A phenylalanine, set on a helix among lysines and an arginine, marks the site that a nanobody was designed against on a bHLH30-like transcription factor from Chenopodioideae. All structures here were computed, and every outcome is a prediction from a modeled interface, not a measurement.

Target sequence, possibly a single domain: MPKNMELCWKSLGQVRESPISESKKGEIIKTPERFGKKDSSERKNSAALRNHCEAERRRRERINGHFSTLRDFLPCTDKMDKATLLAKVITQVRVLKKQAIEASKGLLVPTDADEVTVEPYNDDDIADDSLAFRVSICCHYRPEVIPDIRQTINDLKLNINKADISTLEGRVKNVLIVTGYKEDIGGDDKIERFSKCIHGALCSVLDKISASEESLATTMFPNKRRKVSCFESSTSTPSL

Starting nanobody: EVQLVESGGGLVQAGGSLRLSCVASGIDILDSVLAWYRQPPGNERDWVATIVRTTPNPADSVKGRFTVSRDNAKNTLYLQMNSLEPEDTATYYCWDVHRDIWGQGTLVTVSS

In silico complex, binder last:
């Protein structure tokens, strides 16, 4: 069974933090030439240059470590320059993505992106006086995910007709067929409006899960979070 | 007969606040799924927020600015709107999701 590594691609990232070196020495010596006062500024400037050189060396070491890791994934690459290595990695990623798509045809497979979708559902098995929706929720697994989804569907006065649940690499995907009673057959505008209400309620389940992760992280690392709330494209939110 | 009656709309300057009310009769709002929708001039109705049990679910466009709540003793749904912007100008409607019943709407105009 192939182990899918697609989960980690974003985290190889790209943390591009540009720390400001406050090696701003700052200040230019304002006193006119006096014999005994020249050394402090020169020593401060030398220390700032040394600190910059050390930071650049550490950065290069981190980058080279990442390349060494990539070479471990791809045999016989010790002699490749970095550009050729990256091109080979990109090619291998494309091949693995294609293979994963082929292997997952007909299967319900979670992805790295958080998602909530709601679509009208029509099938011969659905009673004529029922509204039906196909609902898909993909997020990071927590024990409360499935109970919270179920409670939310119940609070919306809907019934779960069918549920398909799958997990992969700490992710869970729920695909549900939910039904409700409708008094007027053919209300297409109602179906779309109801879909938005269902979608919003289920997004709140994902928000609650993210807030729980943020609260736990805040307890361990107080005041380190910058909160960003986004559900349109992120993986499990580190937001805090 | 089930009725929803919105009120509280009016003219407000950008950055201001307004609270809308939706008084329900003929139903118990505790047993209902209720939502706020709005229709900007010349446009289709947009979802604003839903309340499910006690949990407000605002649309992304109004998150942090609008809050949905209800008072069960008065059988009334509220929409608190803060930090209003001119694009919030619309007629605001209260909707009973399952019964497909709307109020008449209340106009909110936000001037710059």

Numbering is sequential along each chain, not by an antibody scheme. Residues up to 112 below are the nanobody's, and higher numbers are the target's. Each trial was compared with the parent, the best design so far.

## Trial 1: V52T and T54E

In CDR2, Val52 rested against the target's Asp155 and Leu156, while Thr54 had no consistent contact. Together, V52T and T54E were predicted to improve binding and were carried forward. Thr52 kept valine's partners, Glu54 lay against Asp155 despite their like charges, and Val33 reached Lys157. These contacts do not clearly explain the gain.

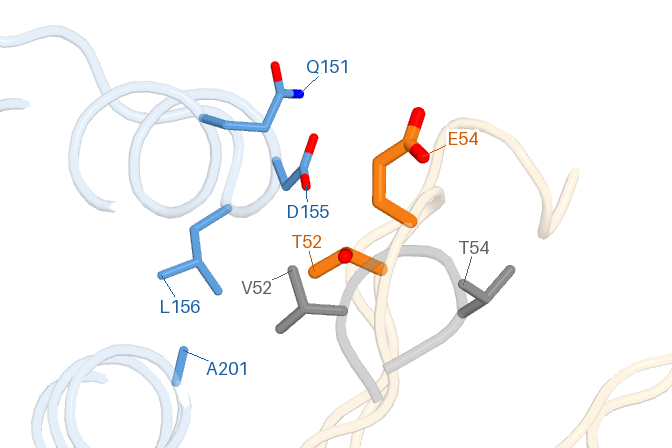
V52T and T54E near Asp155 and Leu156, with old side chains gray, new ones orange and target residues blue. Here and below, any dashes link polar atoms that lie close in one sampled model; the description keeps to bonds found in a majority of the models.

## Trial 2: H98Y

His98 in CDR3 touched the target's Lys157 and Phe194 and hydrogen-bonded to Lys190 and the Leu156 backbone. H98Y was expected to enhance affinity and joined the parent. Tyrosine kept these interactions, added a hydrogen bond to the Lys157 backbone and reached Gly180 and Tyr181. Its longer, hydroxyl-tipped ring probably bridged helix and loop better.

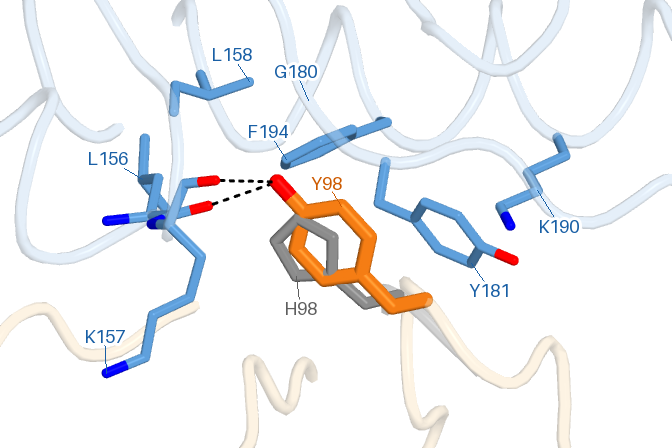
H98Y among Leu156, Lys157, Tyr181 and Phe194.

## Trial 3: P56L, N57A and R99G

In CDR2, Pro56 grazed the target's Ser204, while Asn57 hydrogen-bonded to it and touched Ala201. Arg99 in CDR3 brushed Ile185. With P56L, N57A and R99G, the nanobody was predicted to bind more tightly and became the parent.

The new residues made little contact, and Arg53 lost its salt bridge to Asp155. However, backbone-mediated hydrogen bonds appeared from Asp31 to Lys157, Thr50 to Cys197 and Glu54 to Asp155. The loops may have settled better, though no single mutation can be credited.

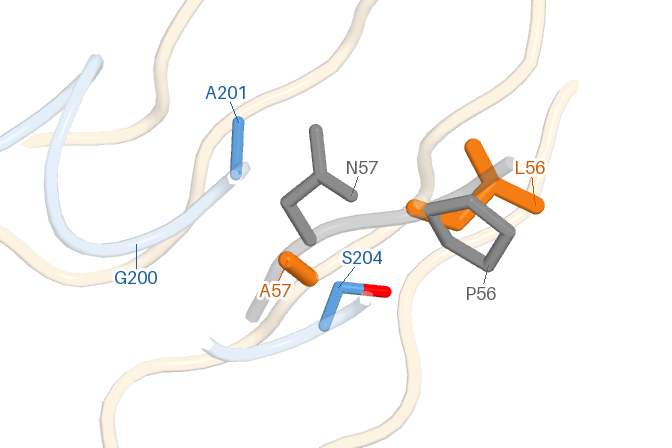
N57A and P56L near Gly200, Ala201 and Ser204.

## Trial 4: D31A, T50Y and T55S

Asp31 in CDR1 shared a backbone hydrogen bond with the target's Lys157, while Thr50 and Thr55 in CDR2 met Cys197 and Ala201, respectively. Combining D31A, T50Y and T55S was predicted to impair binding severely. No reliable pose emerged. Tyrosine may have crowded the helix, but its effect was not isolated.

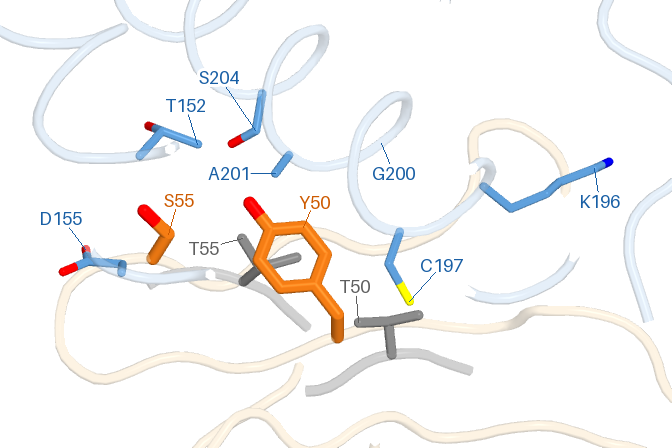
T50Y and T55S near Cys197, Gly200 and Ala201.

## Trial 5: D31E and V33T

In CDR1, Asp31 bonded to the target's Lys157, and Val33 leaned on Leu156 and Lys157. D31E with V33T was expected to hurt binding. Glu31 retained the bond, but Thr33 only skimmed the surface, suggesting that a hydroxyl was a poor substitute for a methyl beside Leu156.

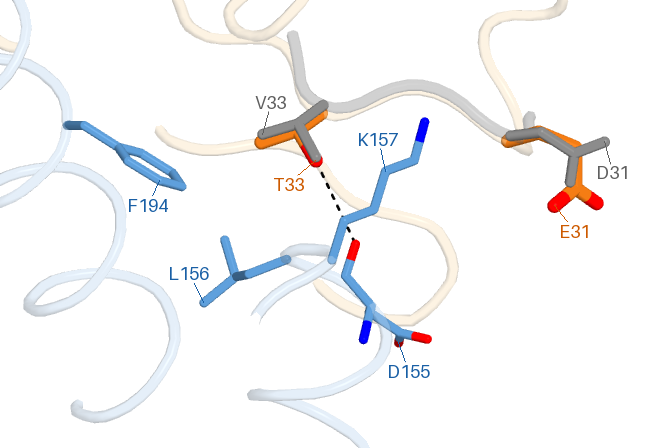
V33T and D31E near Leu156, Lys157 and Phe194.

## Trial 6: Y98V

The parent's Tyr98 bonded to the backbones of the target's Leu156 and Lys157 and nestled against both, as well as Asp184, Ile185 and Phe194. Y98V was expected to reduce affinity. Valine touched only Lys157 and Tyr181 and made neither bond, probably being too short and nonpolar to span the site.

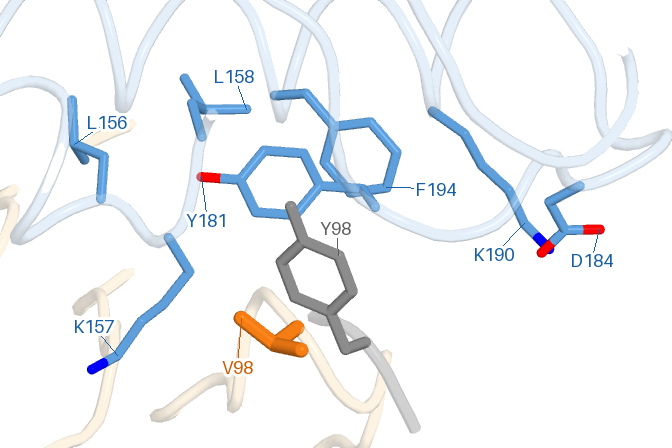
Y98V near Lys157, Tyr181 and Phe194.

## Trial 7: S32D, A57F and Y98F

Ser32 in CDR1 grazed the target's Lys157, Ala57 brushed Gly200 and Ser204, and Tyr98 bridged Lys157 and Phe194. The variant with S32D, A57F and Y98F was predicted to bind much more weakly. The pose shifted, Asp32 found no lasting partner, and Phe57 met Thr152 and Ala201. Phe98 lacked tyrosine's bonds to Leu156 and Lys157. Either the missing hydroxyl or the new bulk could have contributed.

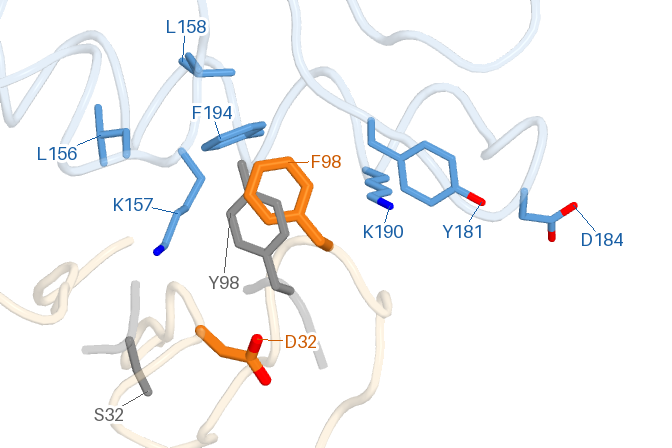
Y98F and S32D near Leu156, Lys157 and Phe194.

## Trial 8: V33E, W95Y and D100Y

Val33 contacted the target's Leu156 and Lys157. In CDR3, Trp95 lay against Lys190 and Arg193, and Asp100 against Lys190. V33E, W95Y and D100Y together were predicted to be strongly deleterious. The model gave no trustworthy pose, leaving the cause open, although a charge beside Leu156 could be costly.

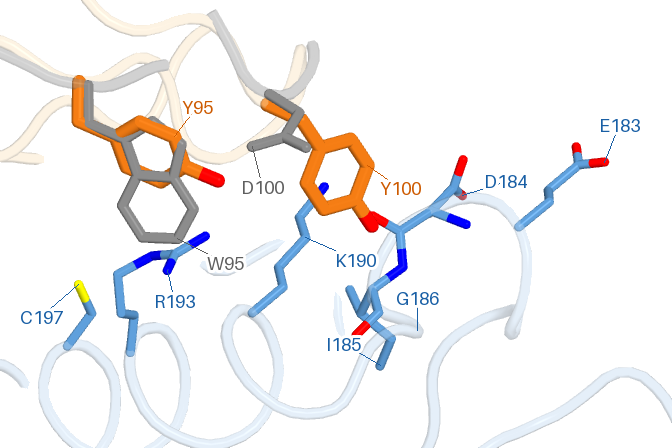
D100Y and W95Y, overlaid on the parent's pose, near Lys190 and Arg193.

## Trial 9: D31E

Asp31 engaged the target's Lys157 through a backbone hydrogen bond. Alone, D31E was predicted to be neutral, and the parent was retained. The bond survived, apparently indifferent to side-chain length. This points to V33T as the likely liability in trial 5.

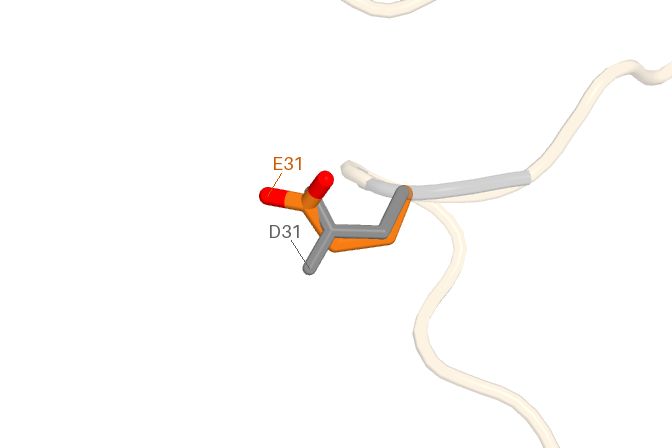
D31E, with no target residue close enough to be drawn.

## Trial 10: R53Y

Arg53 in CDR2 rested on the target's Asp155. R53Y was expected to hurt binding considerably. Tyrosine scarcely reached Asp155, and Asp31 lost its bond to Lys157. Even without a salt bridge, arginine may have offset the adjacent negative charges of Asp155 and the nanobody's Glu54.

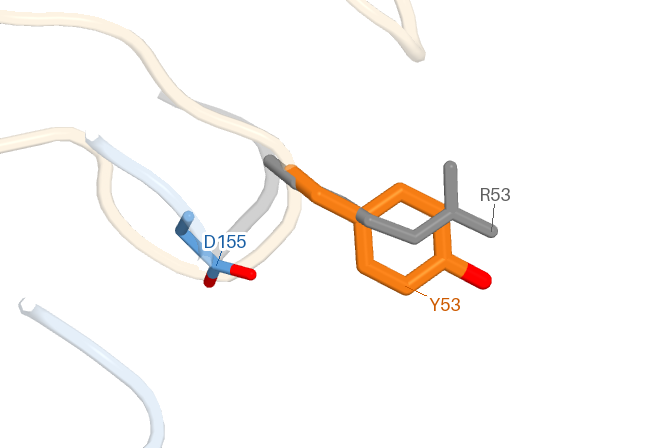
R53Y beside Asp155.

## Trial 11: V97N

Val97 in CDR3 sat against the target's Phe194 and shared a backbone hydrogen bond with Lys190. A large drop in affinity was predicted for V97N. Asparagine still touched Phe194, but that bond vanished, as did the contacts of Asp31 and Val33 with Lys157. A polar amide probably suited the aromatic surface poorly.

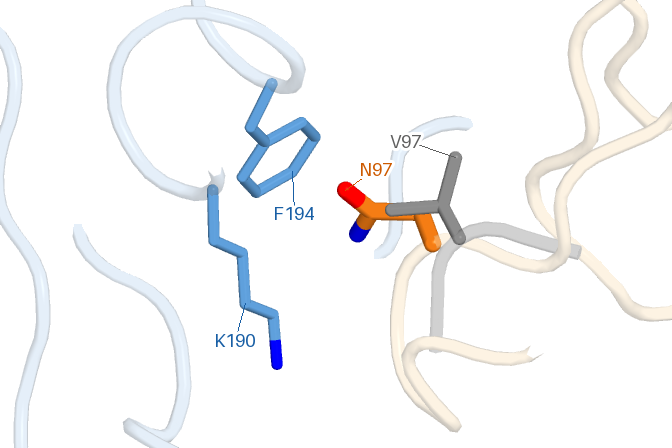
V97N beside Lys190 and Phe194.

## Trial 12: S32D, W95E and Y98F

Ser32 skimmed the target's Lys157, Trp95 covered Lys190 and Arg193, and Tyr98 bonded to Leu156 and Lys157. Introducing S32D, W95E and Y98F was predicted to impair binding sharply. Asp32 had no steady partner, Phe98 lost those bonds, and Glu95 hardly met Arg193. Opposite charge seemingly could not replace tryptophan's broad face, though the mutations were not separated.

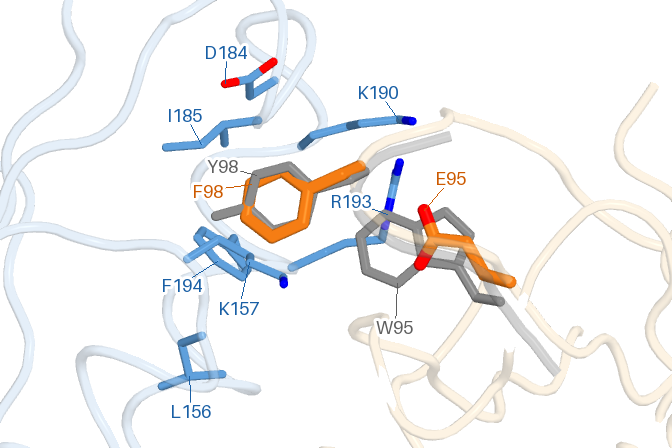
Y98F and W95E near Lys157, Lys190, Arg193 and Phe194.

## Trial 13: A35D, T55S and Y98F

Ala35 in CDR1 lightly touched the target's Cys197, Thr55 met Ala201, and Tyr98 spanned Lys157 and Phe194. With A35D, T55S and Y98F, affinity was expected to fall steeply. No dependable pose was found. Burying an aspartate near Cys197 is one possible, untested cause.

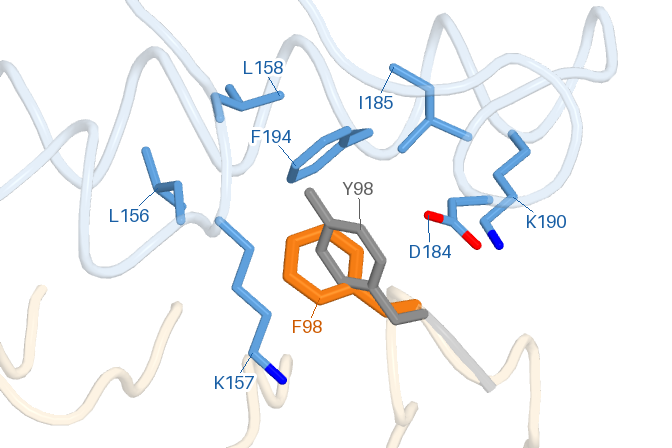
Y98F, overlaid on the parent's pose, near Leu156, Lys157 and Phe194.

## Trial 14: D100E

Asp100 lay against the target's Lys190. D100E was predicted to be deleterious. Yet glutamate formed a salt bridge with Lys190 and reached Ile185, so the contacts do not explain the result. Exposed salt bridges often repay little of the cost of immobilizing a longer side chain.

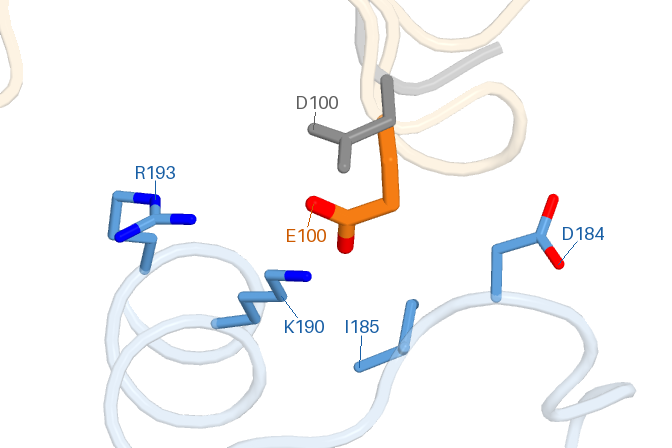
D100E near Ile185, Lys190 and Arg193.

## Trial 15: T55L and Y98L

Thr55 touched the target's Ala201, and Tyr98 bonded to Leu156 and Lys157. The nanobody carrying T55L and Y98L was predicted to bind more weakly. Leu55 extended to Ser204, while Leu98 kept contact with Lys157 and Phe194 but lost both bonds. Hydrophobic contact alone probably could not replace them.

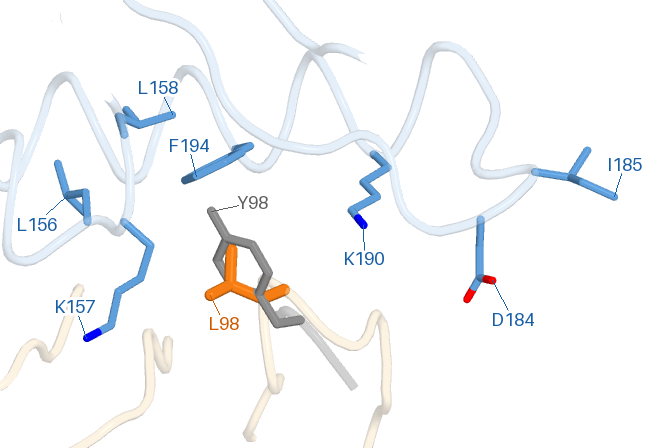
Y98L near Leu156, Lys157 and Phe194.

## Trial 16: T50P

Thr50 sat against the target's Cys197 and hydrogen-bonded to its backbone. T50P was expected to reduce affinity greatly. Proline kept the contact but not the bond, and the pose moved, separating Thr55 from Ala201 and Trp95 from Lys190. Proline cannot donate a hydrogen bond and may also have distorted the strand.

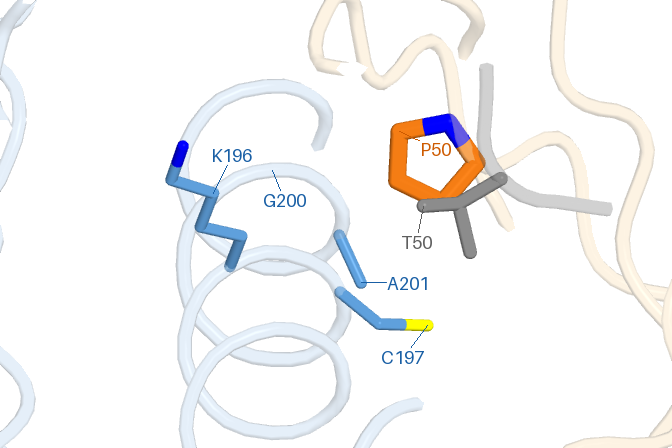
T50P beside Cys197 and Gly200.

## Trial 17: S32K and Y98W

Ser32 brushed the target's Lys157, while Tyr98 bonded to the Leu156 and Lys157 backbones. S32K with Y98W was predicted to impair binding. Lys32 made no lasting contact. Trp98 reached Leu131, Leu158 and Gly180 but kept only the Leu156 bond, and Trp95 and Val97 lost their hold on Lys190. The larger ring may have displaced CDR3, though Lys32 could share the responsibility.

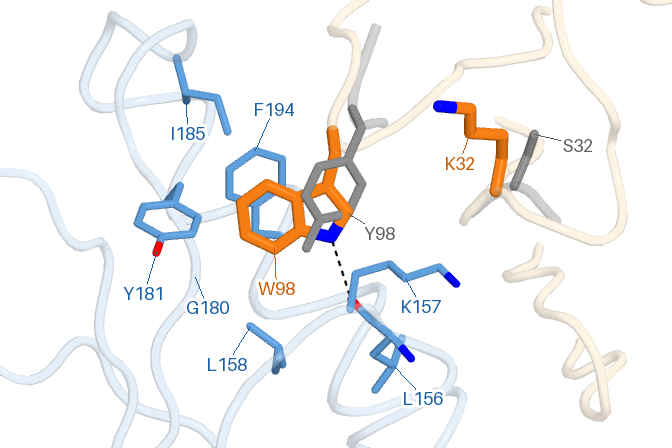
Y98W and S32K near Leu156, Lys157, Leu158 and Phe194.

## What the target wants

The best design came from trial 3 and carried V52T, T54E, P56L, N57A, H98Y and R99G. It was predicted, with a confidently modeled interface, to bind far more tightly than the start.

Final nanobody: EVQLVESGGGLVQAGGSLRLSCVASGIDILDSVLAWYRQPPGNERDWVATITRETLAPADSVKGRFTVSRDNAKNTLYLQMNSLEPEDTATYYCWDVYGDIWGQGTLVTVSS

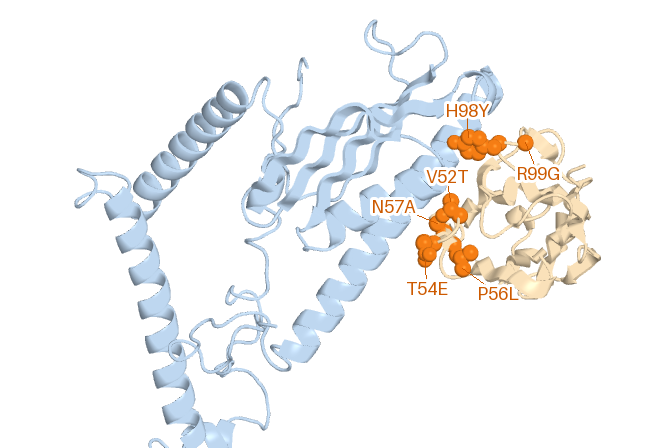
The final complex, with the target pale blue, the nanobody pale orange and mutated side chains as orange spheres.

The predictions favor tyrosine at nanobody position 98, pairing an aromatic ring against the target's Phe194 with hydrogen bonds to the Leu156 and Lys157 backbones. They favor small nonpolar side chains at 33 and 97, threonine at 50 against Cys197, arginine at 53 beside Asp155, and aspartate over glutamate at 100. Position 31 accepted either acid.

Trp95 on Lys190 and Arg193 appears worth keeping, though it was never mutated alone. The framework contacts went untested: Tyr37 and Trp102 on Arg193, Trp47 on Lys196 and Gly200, and Lys63 paired with Asp207.

The predictions argue against polar replacements at 33 and 97, proline at 50, tyrosine at 53, and giving up the hydrogen bonds of Tyr98. On this charged surface, they favor close packing and backbone hydrogen bonds over added salt bridges.